An antibody Fv against ribosomal protein L7, one swap at a time

An isoleucine on a strand of the target offers an antibody two handholds: a greasy side chain to lean on and a backbone to hydrogen bond with. The target is 50S ribosomal protein L7 from Acholeplasmataceae, possibly just one domain of it. Every structure and binding outcome here comes from a model, and none is measured.

The target sequence: MKRLKDTCSPLNLGLAYRAKKLVHGTENSLTAIKSKQATLVIIAADASANTIKKITDKAQFYQIDYLIGFETKILSKAIGKSNIKVVSLLDEGFKKMFI

The starting Fv: VH: QVQLVQSGAEVKKPGSSVKVSCKASGGSISPLLIGWVRQAPGQGLEWVGSVIPLADKTNYARKFQGRVTITADKSSNIAYMELTSLRFEDTAVYYCARANKLIMTSSGRYYPLAMGVWGQGTTVTVSS VL: QSALTQPPSASGSPGQSVTISCTGTYNDFKNLGSVSWYQQHAGKVPKLMIFEDSKRPSGVPDRFSGSKSGNTASLTVSGLQAEDEADYYCSSFDKNLLVLVFGGGTKLTVL

Predicted complex (target, then binder):
């Protein structure tokens, strides 16, 4: 039986990014939330309290699902960036890979 | 990286109350679910309840409803579990644990996926 | 009785493989969601070994593997070692009651 590594979910972020079905960063995610283009917002567990509150308040208001998990380093590496604490998926198919 | 450190052992009389603390270090308690699990001597793991500090949401297992209060103080980074009207069968080790992920749906439902970080446990002994 | 049923014990010799089952028994739980496995040595705190059915946290040996089919999850310990002797608990979240459910536990003995 083939074993799956605990990093499989970060690989799906890379796929979503290359498919142009992911935006990254707090401001881009807020825009995607407010326009209801976001299907899932993923927030690093080590993001600042202000960032987490800002994003989760908007996601709740616009009725967008969110996931808090992964660390900043893992989110950033998955899409070839640094210091990315928030990403937003723009596609239902990619959303289902996480929830 | 995140560690959970619990308060020390307690010896209590039947009918009294106990309040156990769980302090997070190396990370915030706030964004993820904090759960409480107990284990009576020689027994399995039993869920007591949880708090999501970010959302001020609590949920208690049916067995403990009315006797347990779980809270979190985000500023001090401490979660608490208080169990009242103690009985002899409440003698157990009480663990706090933090979920590794938290999913929040637009319908207001939530669920953790797994409890990734565990406190060292607090022994509560209920004895006359 | 637990909503998740595990055998009370399992055993194997060093180097062998042992599989521990975890089966949902309630209607609300008959189709298992995300399953986790915890290892607990005597007198120690539980340790997460498997999450999301088959994912392994960093630092957990790759001889621990998880799988799920229908309402049954399995933990397989291959290349069994003496240090694997412990209690093993499966767990899944009850989405209706918003509580984490644990199996009754399996005591794994290394012969």
């Amino acid at each position: 039986m083939k074993r799956l590594k605990d990093t499989c979910s970060p690989l799906n972020l890379g796929l979503a990014y290359r498919a142009k079905k992911l935006v990254h960063g707090t401001e881009n995610s807020l825009t995607a939330i407010k326009s209801k283009q976001a299907t899932l917002v993923i927030i690093a567990a080590d993001a600042s309290a202000n960032t987490i509150k800002k994003i989760t308040d908007k996601a709740q208001f616009y009725q967008i699902d969110y996931l808090i998990g992964f660390e900043t380093k893992i989110l950033s590496k998955a899409i070839g960036k640094s210091n990315i604490k928030v990403v937003s998926l723009l596609d239902e198919g990619f959303k289902k890979m996480f929830i | 990286q995140v560690q959970l450190v619990q308060s020390g052992a307690e010896v209590k009389k039947p009918g009294s109350s106990v309040k156990v603390s769980c302090k997070a270090s190396g990370g915030s308690i706030s964004p993820l679910l904090i759960g409480w699990v107990r284990q009576a001597p020689g027994q399995g793991l039993e869920w007591v309840g949880s708090v999501i500090p970010l959302a001020d949401k609590t949920n208690y297992a049916r067995k403990f409803q009315g006797r347990v209060t779980i809270t979190a103080d985000k500023s001090s980074n401490i979660a608490y579990m208080e169990l009242t009207s103690l009985r002899f069968e409440d003698t157990a080790v009480y663990y706090c644990a933090r979920a590794n992920k938290l999913i929040m749906t637009s319908s207001g439902r939530y669920y953790p996926l797994a409890m990734g970080v565990w406190g060292q446990g607090t022994t509560v002994t209920v004895s006359s | 009785q637990s909503a998740l049923t595990q055998p009370p014990s399992a055993s194997g010799s060093p180097g062998q493989s042992v599989t521990i089952s975890c089966t949902g028994t309630y209607n609300d739980f008959k189709n298992l969601g995300s399953v986790s496995w915890y290892q607990q040595h005597a007198g120690k705190v539980p340790k997460l070994m498997i999450f999301e059915d088959s994912k392994r946290p960093s630092g957990v040996p790759d001889r621990f593997s998880g799988s799920k089919s229908g309402n049954t999850a399995s933990l397989t310990v291959s290349g069994l070692q003496a240090e694997d002797e412990a209690d093993y608990y499966c767990s899944s979240f009850d989405k209706n009651l918003l509580v984490l459910v644990f199996g009754g536990g399996t005591k794994l003995t290394v012969l």

Numbering runs sequentially along each chain, not by an antibody scheme. At the start, heavy-chain CDR-H3 lies along the target from Gln63 to Phe70, while CDR-H1 and CDR-H2 cover Ile68 and the nearby Ile52 and Thr56. Each variant is compared with the baseline, the best design so far.

Q: Heavy-chain Met104 rests on the target's Tyr66, and their backbones hydrogen bond. Is phenylalanine in place of Met104 deleterious to binding?

A: No, it is predicted to be neutral, and methionine stays. The pose shifts, but both contacts survive, so either hydrophobic side chain seems to serve.

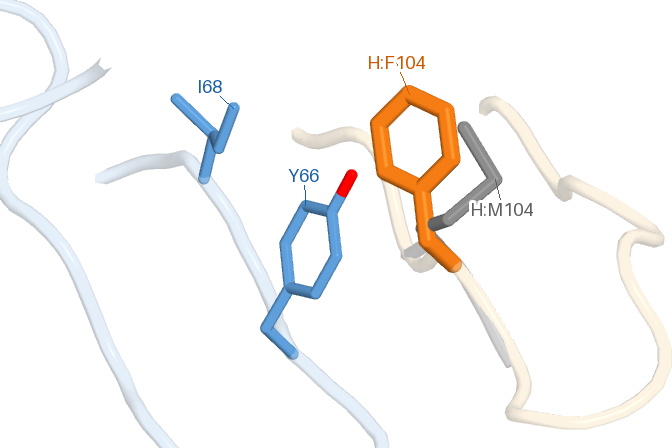
Phenylalanine in place of heavy-chain Met104 near Tyr66 and Ile68, with the old side chain gray, the new one orange and target residues blue. The close-ups each come from a single predicted structure, whose polar contacts are dashed; only those that persist from model to model count as bonds in the text.

Q: Heavy-chain Leu113, in CDR-H3, has no consistent target contact. In what direction, if any, would arginine in its place move binding?

A: Upward, in the prediction, and this becomes the baseline. The arginine reaches the target's Asp6 and hydrogen bonds to its Phe98 backbone, while heavy-chain Thr105 settles against Asp65. A long polar side chain may bridge a gap that leucine cannot.

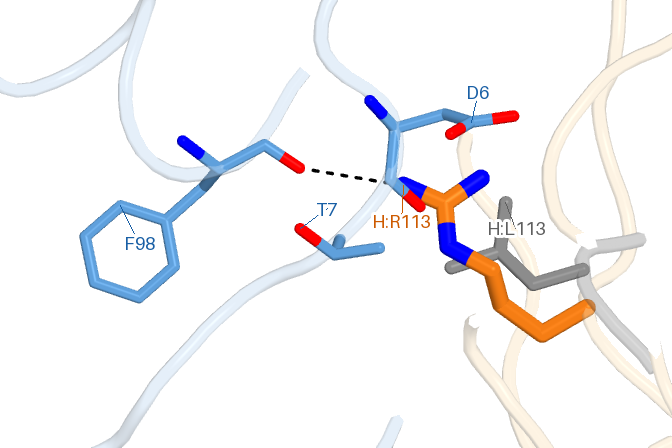
Arginine in place of heavy-chain Leu113, with the target's Asp6, Thr7 and Phe98.

Q: Light-chain Lys55, in CDR-L2, hydrogen bonds to the backbone of the target's Cys8. Does glutamate in its place damage binding?

A: It doesn't; predicted binding improves, and the swap is kept. The glutamate makes no lasting contact, but heavy-chain Tyr111 now meets the target's Leu4, and heavy-chain Arg113 and light-chain Ser34 bond to the backbones of Lys5 and Asp6, respectively. The gain may be indirect, through a resettling of the target's N-terminal stretch.

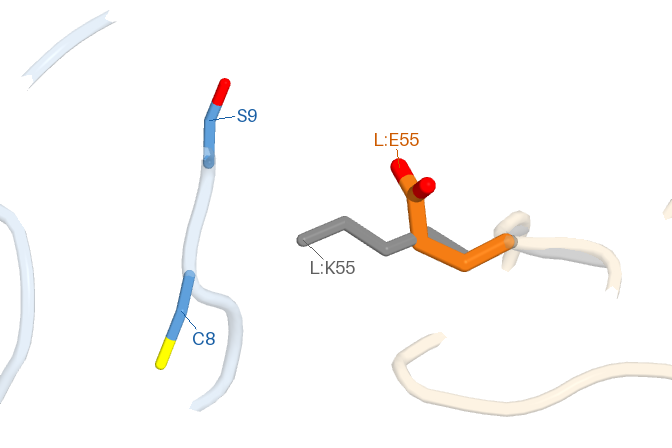
Glutamate in place of light-chain Lys55, with the target's Cys8 and Ser9.

Q: Heavy-chain Leu54, in CDR-H2, sits against the target's Thr56. Does valine in its place reduce affinity?

A: Yes, predicted affinity decreases. Valine only grazes Thr56 and Tyr66, and a hydrogen bond from light-chain Glu52 to the Cys8 backbone disappears. The shorter side chain probably lacks the reach, so leucine stays.

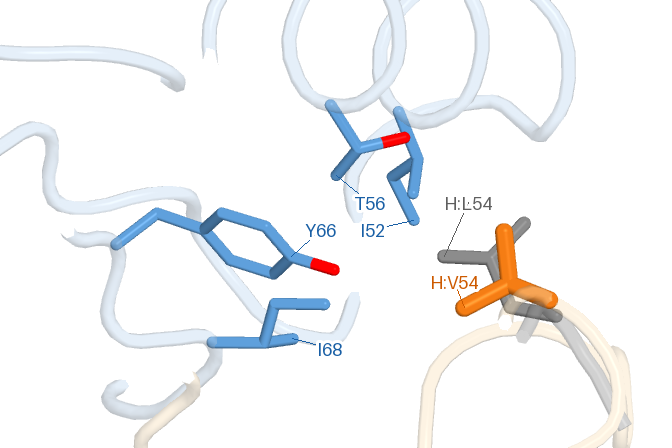
Valine in place of heavy-chain Leu54, with the target's Ile52, Thr56, Tyr66 and Ile68.

Q: Heavy-chain Thr105, in CDR-H3, touches the target's Asp65. Is arginine in its place deleterious?

A: No, it is predicted to be advantageous, and it joins the baseline. Arginine forms a salt bridge with Asp65 and lies against Ile99. These gains apparently outweigh the like charge of the target's nearby Lys95 and the loss of the three contacts that arrived with light-chain Glu55.

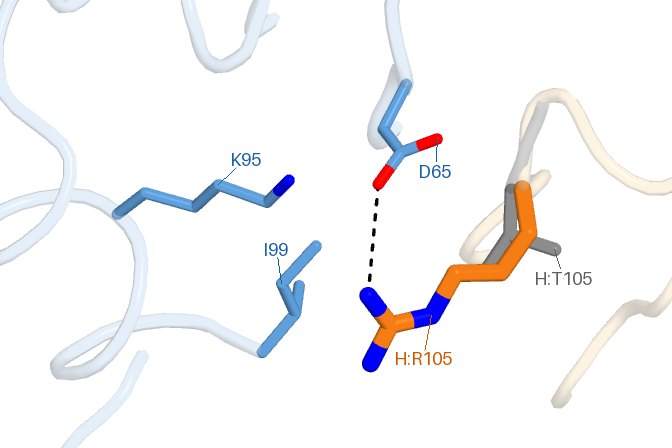
Arginine in place of heavy-chain Thr105, with the target's Asp65, Lys95 and Ile99.

Q: Heavy-chain Ser106 touches the target's Gln63 and hydrogen bonds to Asp65 through both backbone and side chain. Which way, if any, would lysine in its place move binding?

A: Predicted binding stays put, and serine remains. Lysine keeps the Gln63 contact and the backbone bond but loses the side-chain bond, which therefore looks dispensable.

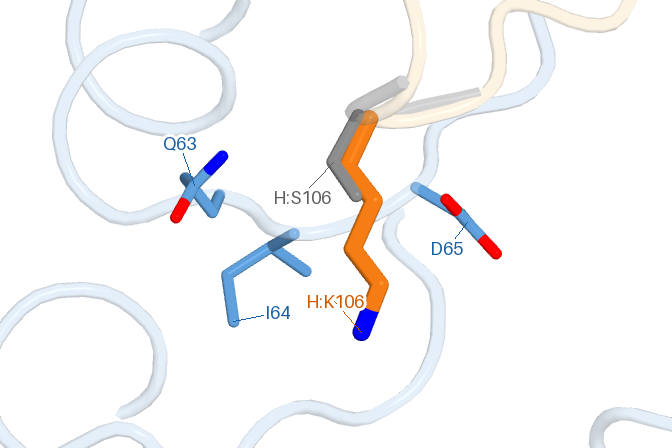
Lysine in place of heavy-chain Ser106, with the target's Gln63, Ile64 and Asp65.

Q: Heavy-chain Lys101, in CDR-H3, now lies against the target's Cys8 and Gly69. Does arginine in its place damage binding?

A: It doesn't; modelled binding is stable, and lysine stays. Arginine holds Gly69 and exchanges Cys8 for Phe70, seemingly an even trade between two long, positive side chains.

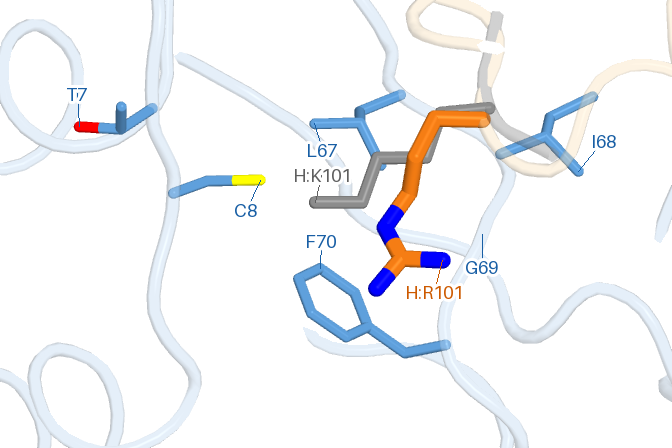
Arginine in place of heavy-chain Lys101, with the target's Cys8, Gly69 and Phe70.

Q: Heavy-chain Arg105 pairs with the target's Asp65 and touches Ile99. Does valine in its place reduce affinity?

A: Yes, computed affinity falls, so arginine stays. Valine still meets Asp65 but forms no salt bridge and misses Ile99. Heavy-chain Tyr111 regains Leu4, evidently too little to compensate.

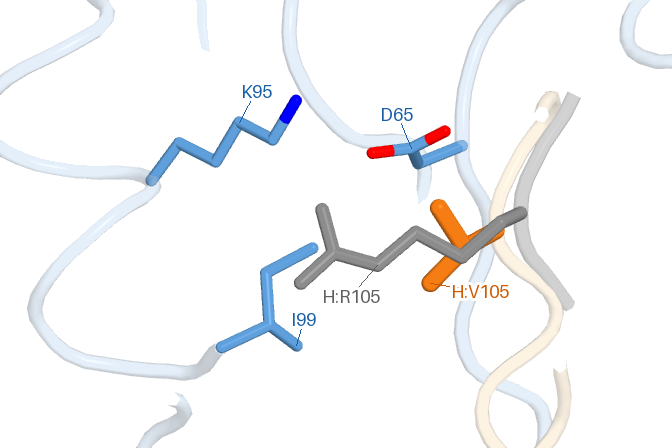
Valine in place of heavy-chain Arg105, with the target's Asp65, Lys95 and Ile99.

Q: Is isoleucine in place of heavy-chain Ser106, the neighbor of the target's Gln63 and Asp65, deleterious?

A: Yes, the model finds it deleterious, and it is dropped. Isoleucine keeps Gln63 and the backbone bond, and even adds Ile64. Lysine loses the same side-chain bond at no cost, so the likelier trouble is a branched, greasy residue in a polar spot.

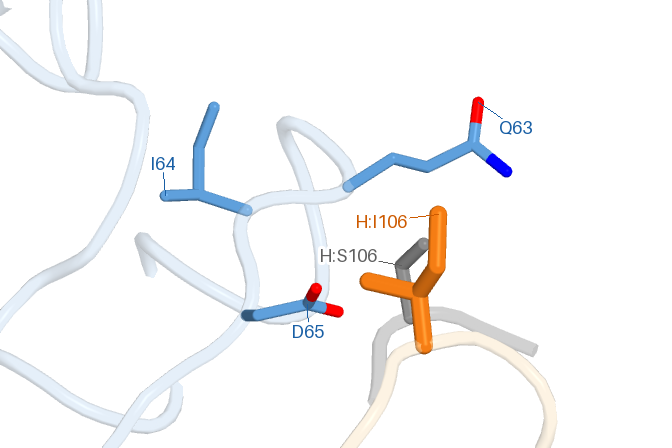
Isoleucine in place of heavy-chain Ser106, with the target's Gln63, Ile64 and Asp65.

Q: Heavy-chain Ile103, in CDR-H3, nestles against the target's Leu67 and Ile99. In what direction, if any, would valine in its place move binding?

A: In neither, by prediction, and isoleucine stays. Valine reaches both partners, and light-chain Ser34 gains hydrogen bonds with Asp6. This hydrophobic patch seems to tolerate one carbon less.

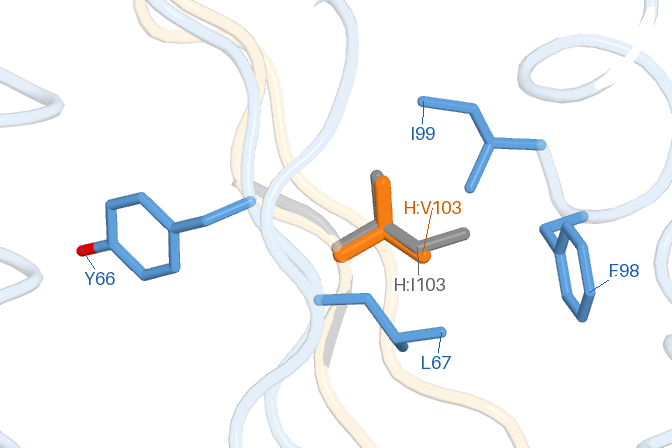
Valine in place of heavy-chain Ile103, with the target's Leu67, Phe98 and Ile99.

Q: Heavy-chain Met104 still lies along the target's Tyr66. On the current baseline, does phenylalanine in its place damage binding?

A: It doesn't; predicted binding is again stable, and methionine stays. The packing and backbone bond with Tyr66 persist, though heavy-chain Leu54 loses Thr56. The ring appears to offer no net gain.

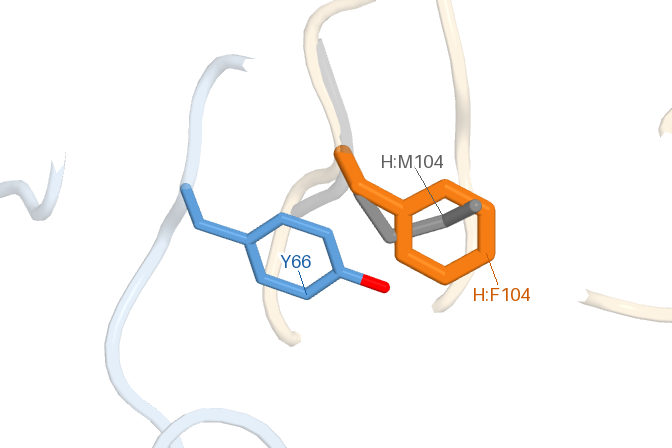
Phenylalanine in place of heavy-chain Met104, with the target's Tyr66.

Q: Light-chain Glu52, in CDR-L2, now only brushes the target's Thr7 and Cys8. Does proline in its place reduce affinity?

A: No, predicted affinity seems steady, and glutamate stays. Proline leans on Asp6, but one peripheral contact apparently adds little.

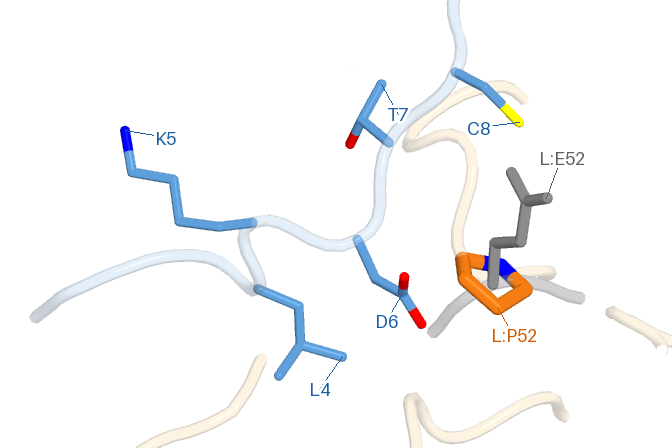
Proline in place of light-chain Glu52, with the target's Asp6, Thr7 and Cys8.

Q: Is phenylalanine in place of heavy-chain Lys101, which touches the target's Cys8 and Gly69, deleterious?

A: No, it is computed to be neutral, and the baseline stands. The Fv adopts a different pose, with phenylalanine against Tyr66 and Ile68 and backbone-bonded to Ile68. That makes this weak evidence that the original spot accepts a ring.

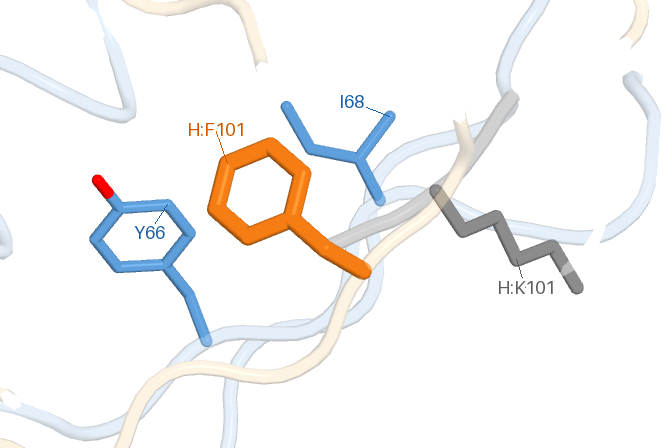
Phenylalanine in place of heavy-chain Lys101, with the target's Tyr66 and Ile68 and the old binder laid onto the new pose.

Q: Heavy-chain Leu32, in CDR-H1, covers the target's Ile68. Which way, if any, would tyrosine in its place move binding?

A: Modelled binding stays level, and leucine remains. Tyrosine also covers Ile68, while heavy-chain Pro31 trades Ile52 for Thr56 and Tyr66, including a hydrogen bond to the latter. The ring probably supplies comparable nonpolar surface.

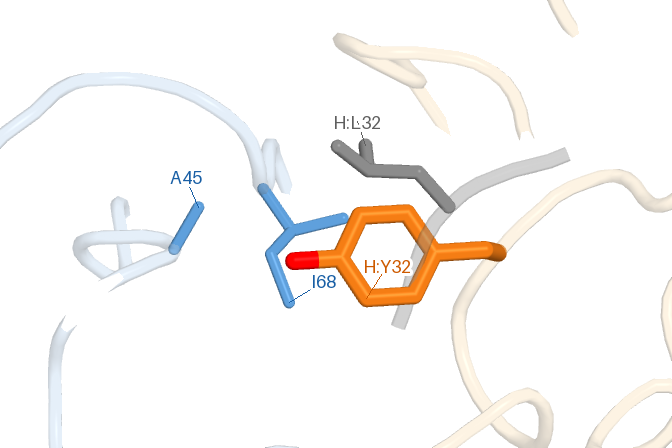
Tyrosine in place of heavy-chain Leu32, with the target's Ala45 and Ile68.

Q: Heavy-chain Arg113 by now only skims the target's Thr7 and Phe98. Does restoring leucine in its place damage binding?

A: It doesn't; predicted binding holds, though arginine is retained. Leucine again finds no regular partner. Arginine's earlier benefit seems to have faded as later swaps rearranged the contacts.

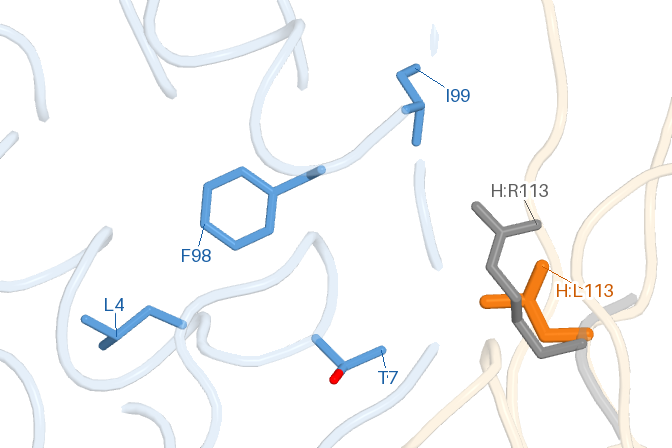
Leucine in place of heavy-chain Arg113, with the target's Thr7 and Phe98.

Q: Does lysine in place of heavy-chain Leu32, the partner of the target's Ile68, reduce affinity?

A: Yes, predicted affinity drops sharply, and leucine stays. Lysine leaves Ile68 and hardly reaches Ala45. Since tyrosine is tolerated, the likely problem is losing nonpolar cover and bringing a charge to a greasy surface.

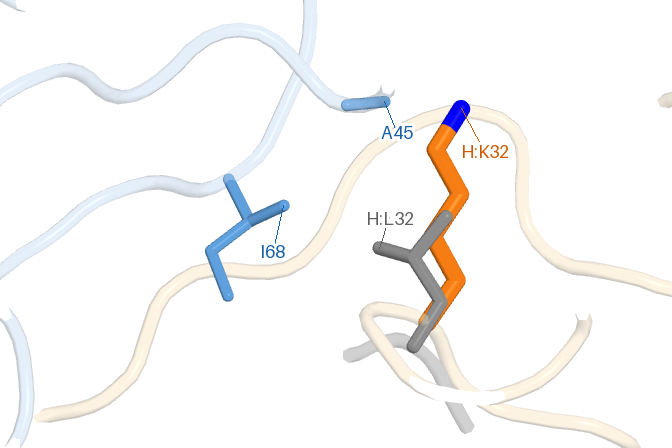
Lysine in place of heavy-chain Leu32, with the target's Ala45 and Ile68.

Q: Light-chain Phe51, a framework residue, has no persistent target contact. Is leucine in its place deleterious?

A: No, the prediction is neutral, and phenylalanine stays. Leucine does not engage the target either, which probably explains the indifference.

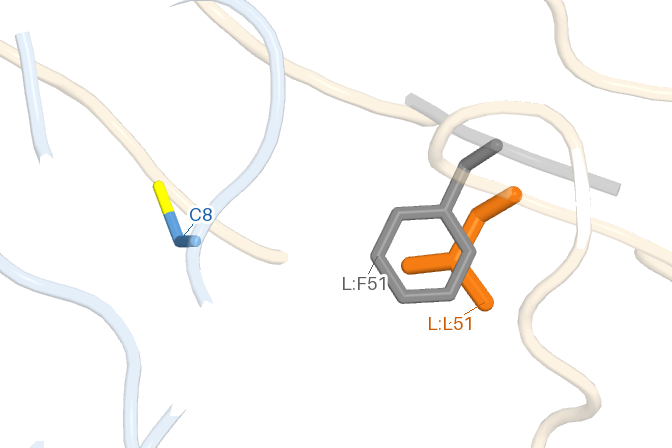
Leucine in place of light-chain Phe51, with the target's Cys8.

Q: Heavy-chain Arg105 spans the target's Asp65 and Ile99. In what direction, if any, would serine in its place move binding?

A: Downward, in the model, so arginine stays. Serine scarcely reaches Asp65, although heavy-chain Tyr111 and Arg113 regain Leu4 and Lys5. Threonine, valine and serine all trail arginine, suggesting that charge, reach or both matter here.

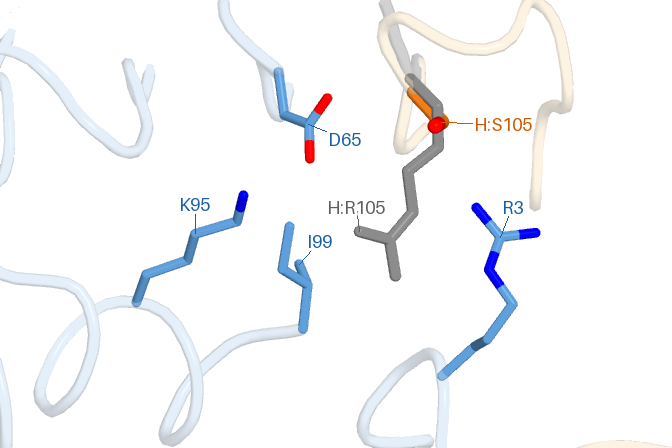
Serine in place of heavy-chain Arg105, with the target's Asp65, Lys95 and Ile99.

The best design carries three swaps: arginine in place of heavy-chain Leu113 and Thr105, and glutamate in place of light-chain Lys55. It is predicted to bind far better than the start, with a confidently modelled interface.

Its sequence: VH: QVQLVQSGAEVKKPGSSVKVSCKASGGSISPLLIGWVRQAPGQGLEWVGSVIPLADKTNYARKFQGRVTITADKSSNIAYMELTSLRFEDTAVYYCARANKLIMRSSGRYYPRAMGVWGQGTTVTVSS VL: QSALTQPPSASGSPGQSVTISCTGTYNDFKNLGSVSWYQQHAGKVPKLMIFEDSERPSGVPDRFSGSKSGNTASLTVSGLQAEDEADYYCSSFDKNLLVLVFGGGTKLTVL

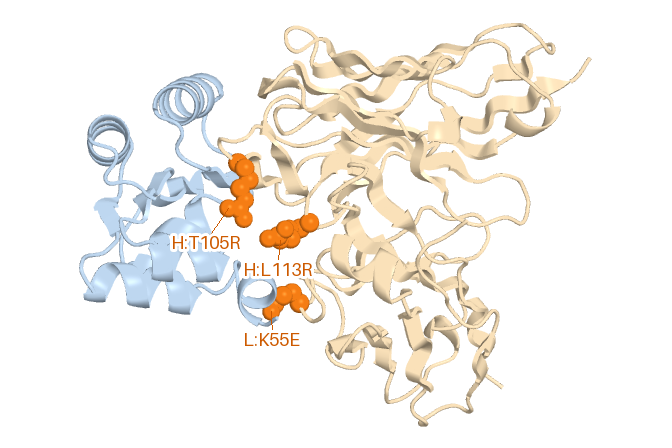
The final complex, with the target pale blue, the binder pale orange and side chains that differ from the start as orange spheres.

The predictions favor a CDR-H3 that pairs with the target's strand, with heavy-chain Leu102 and Met104 bonding backbone to backbone with Ile68 and Tyr66. Around it they favor nonpolar heavy-chain side chains: leucine or tyrosine at 32 beside Pro31 over Ile68, leucine at 54 for Thr56, isoleucine or valine at 103 for Leu67 and Ile99, and methionine or phenylalanine at 104. Near the target's Asp65, they favor arginine at heavy-chain 105 and serine or lysine at 106.

Heavy-chain 101 is more forgiving, light-chain Glu55 seems to help indirectly, and heavy-chain Arg113 ends up optional. What the predictions disfavor, all in the heavy chain, is a shorter side chain at 54, a small uncharged one at 105, isoleucine at 106 and, above all, lysine at 32.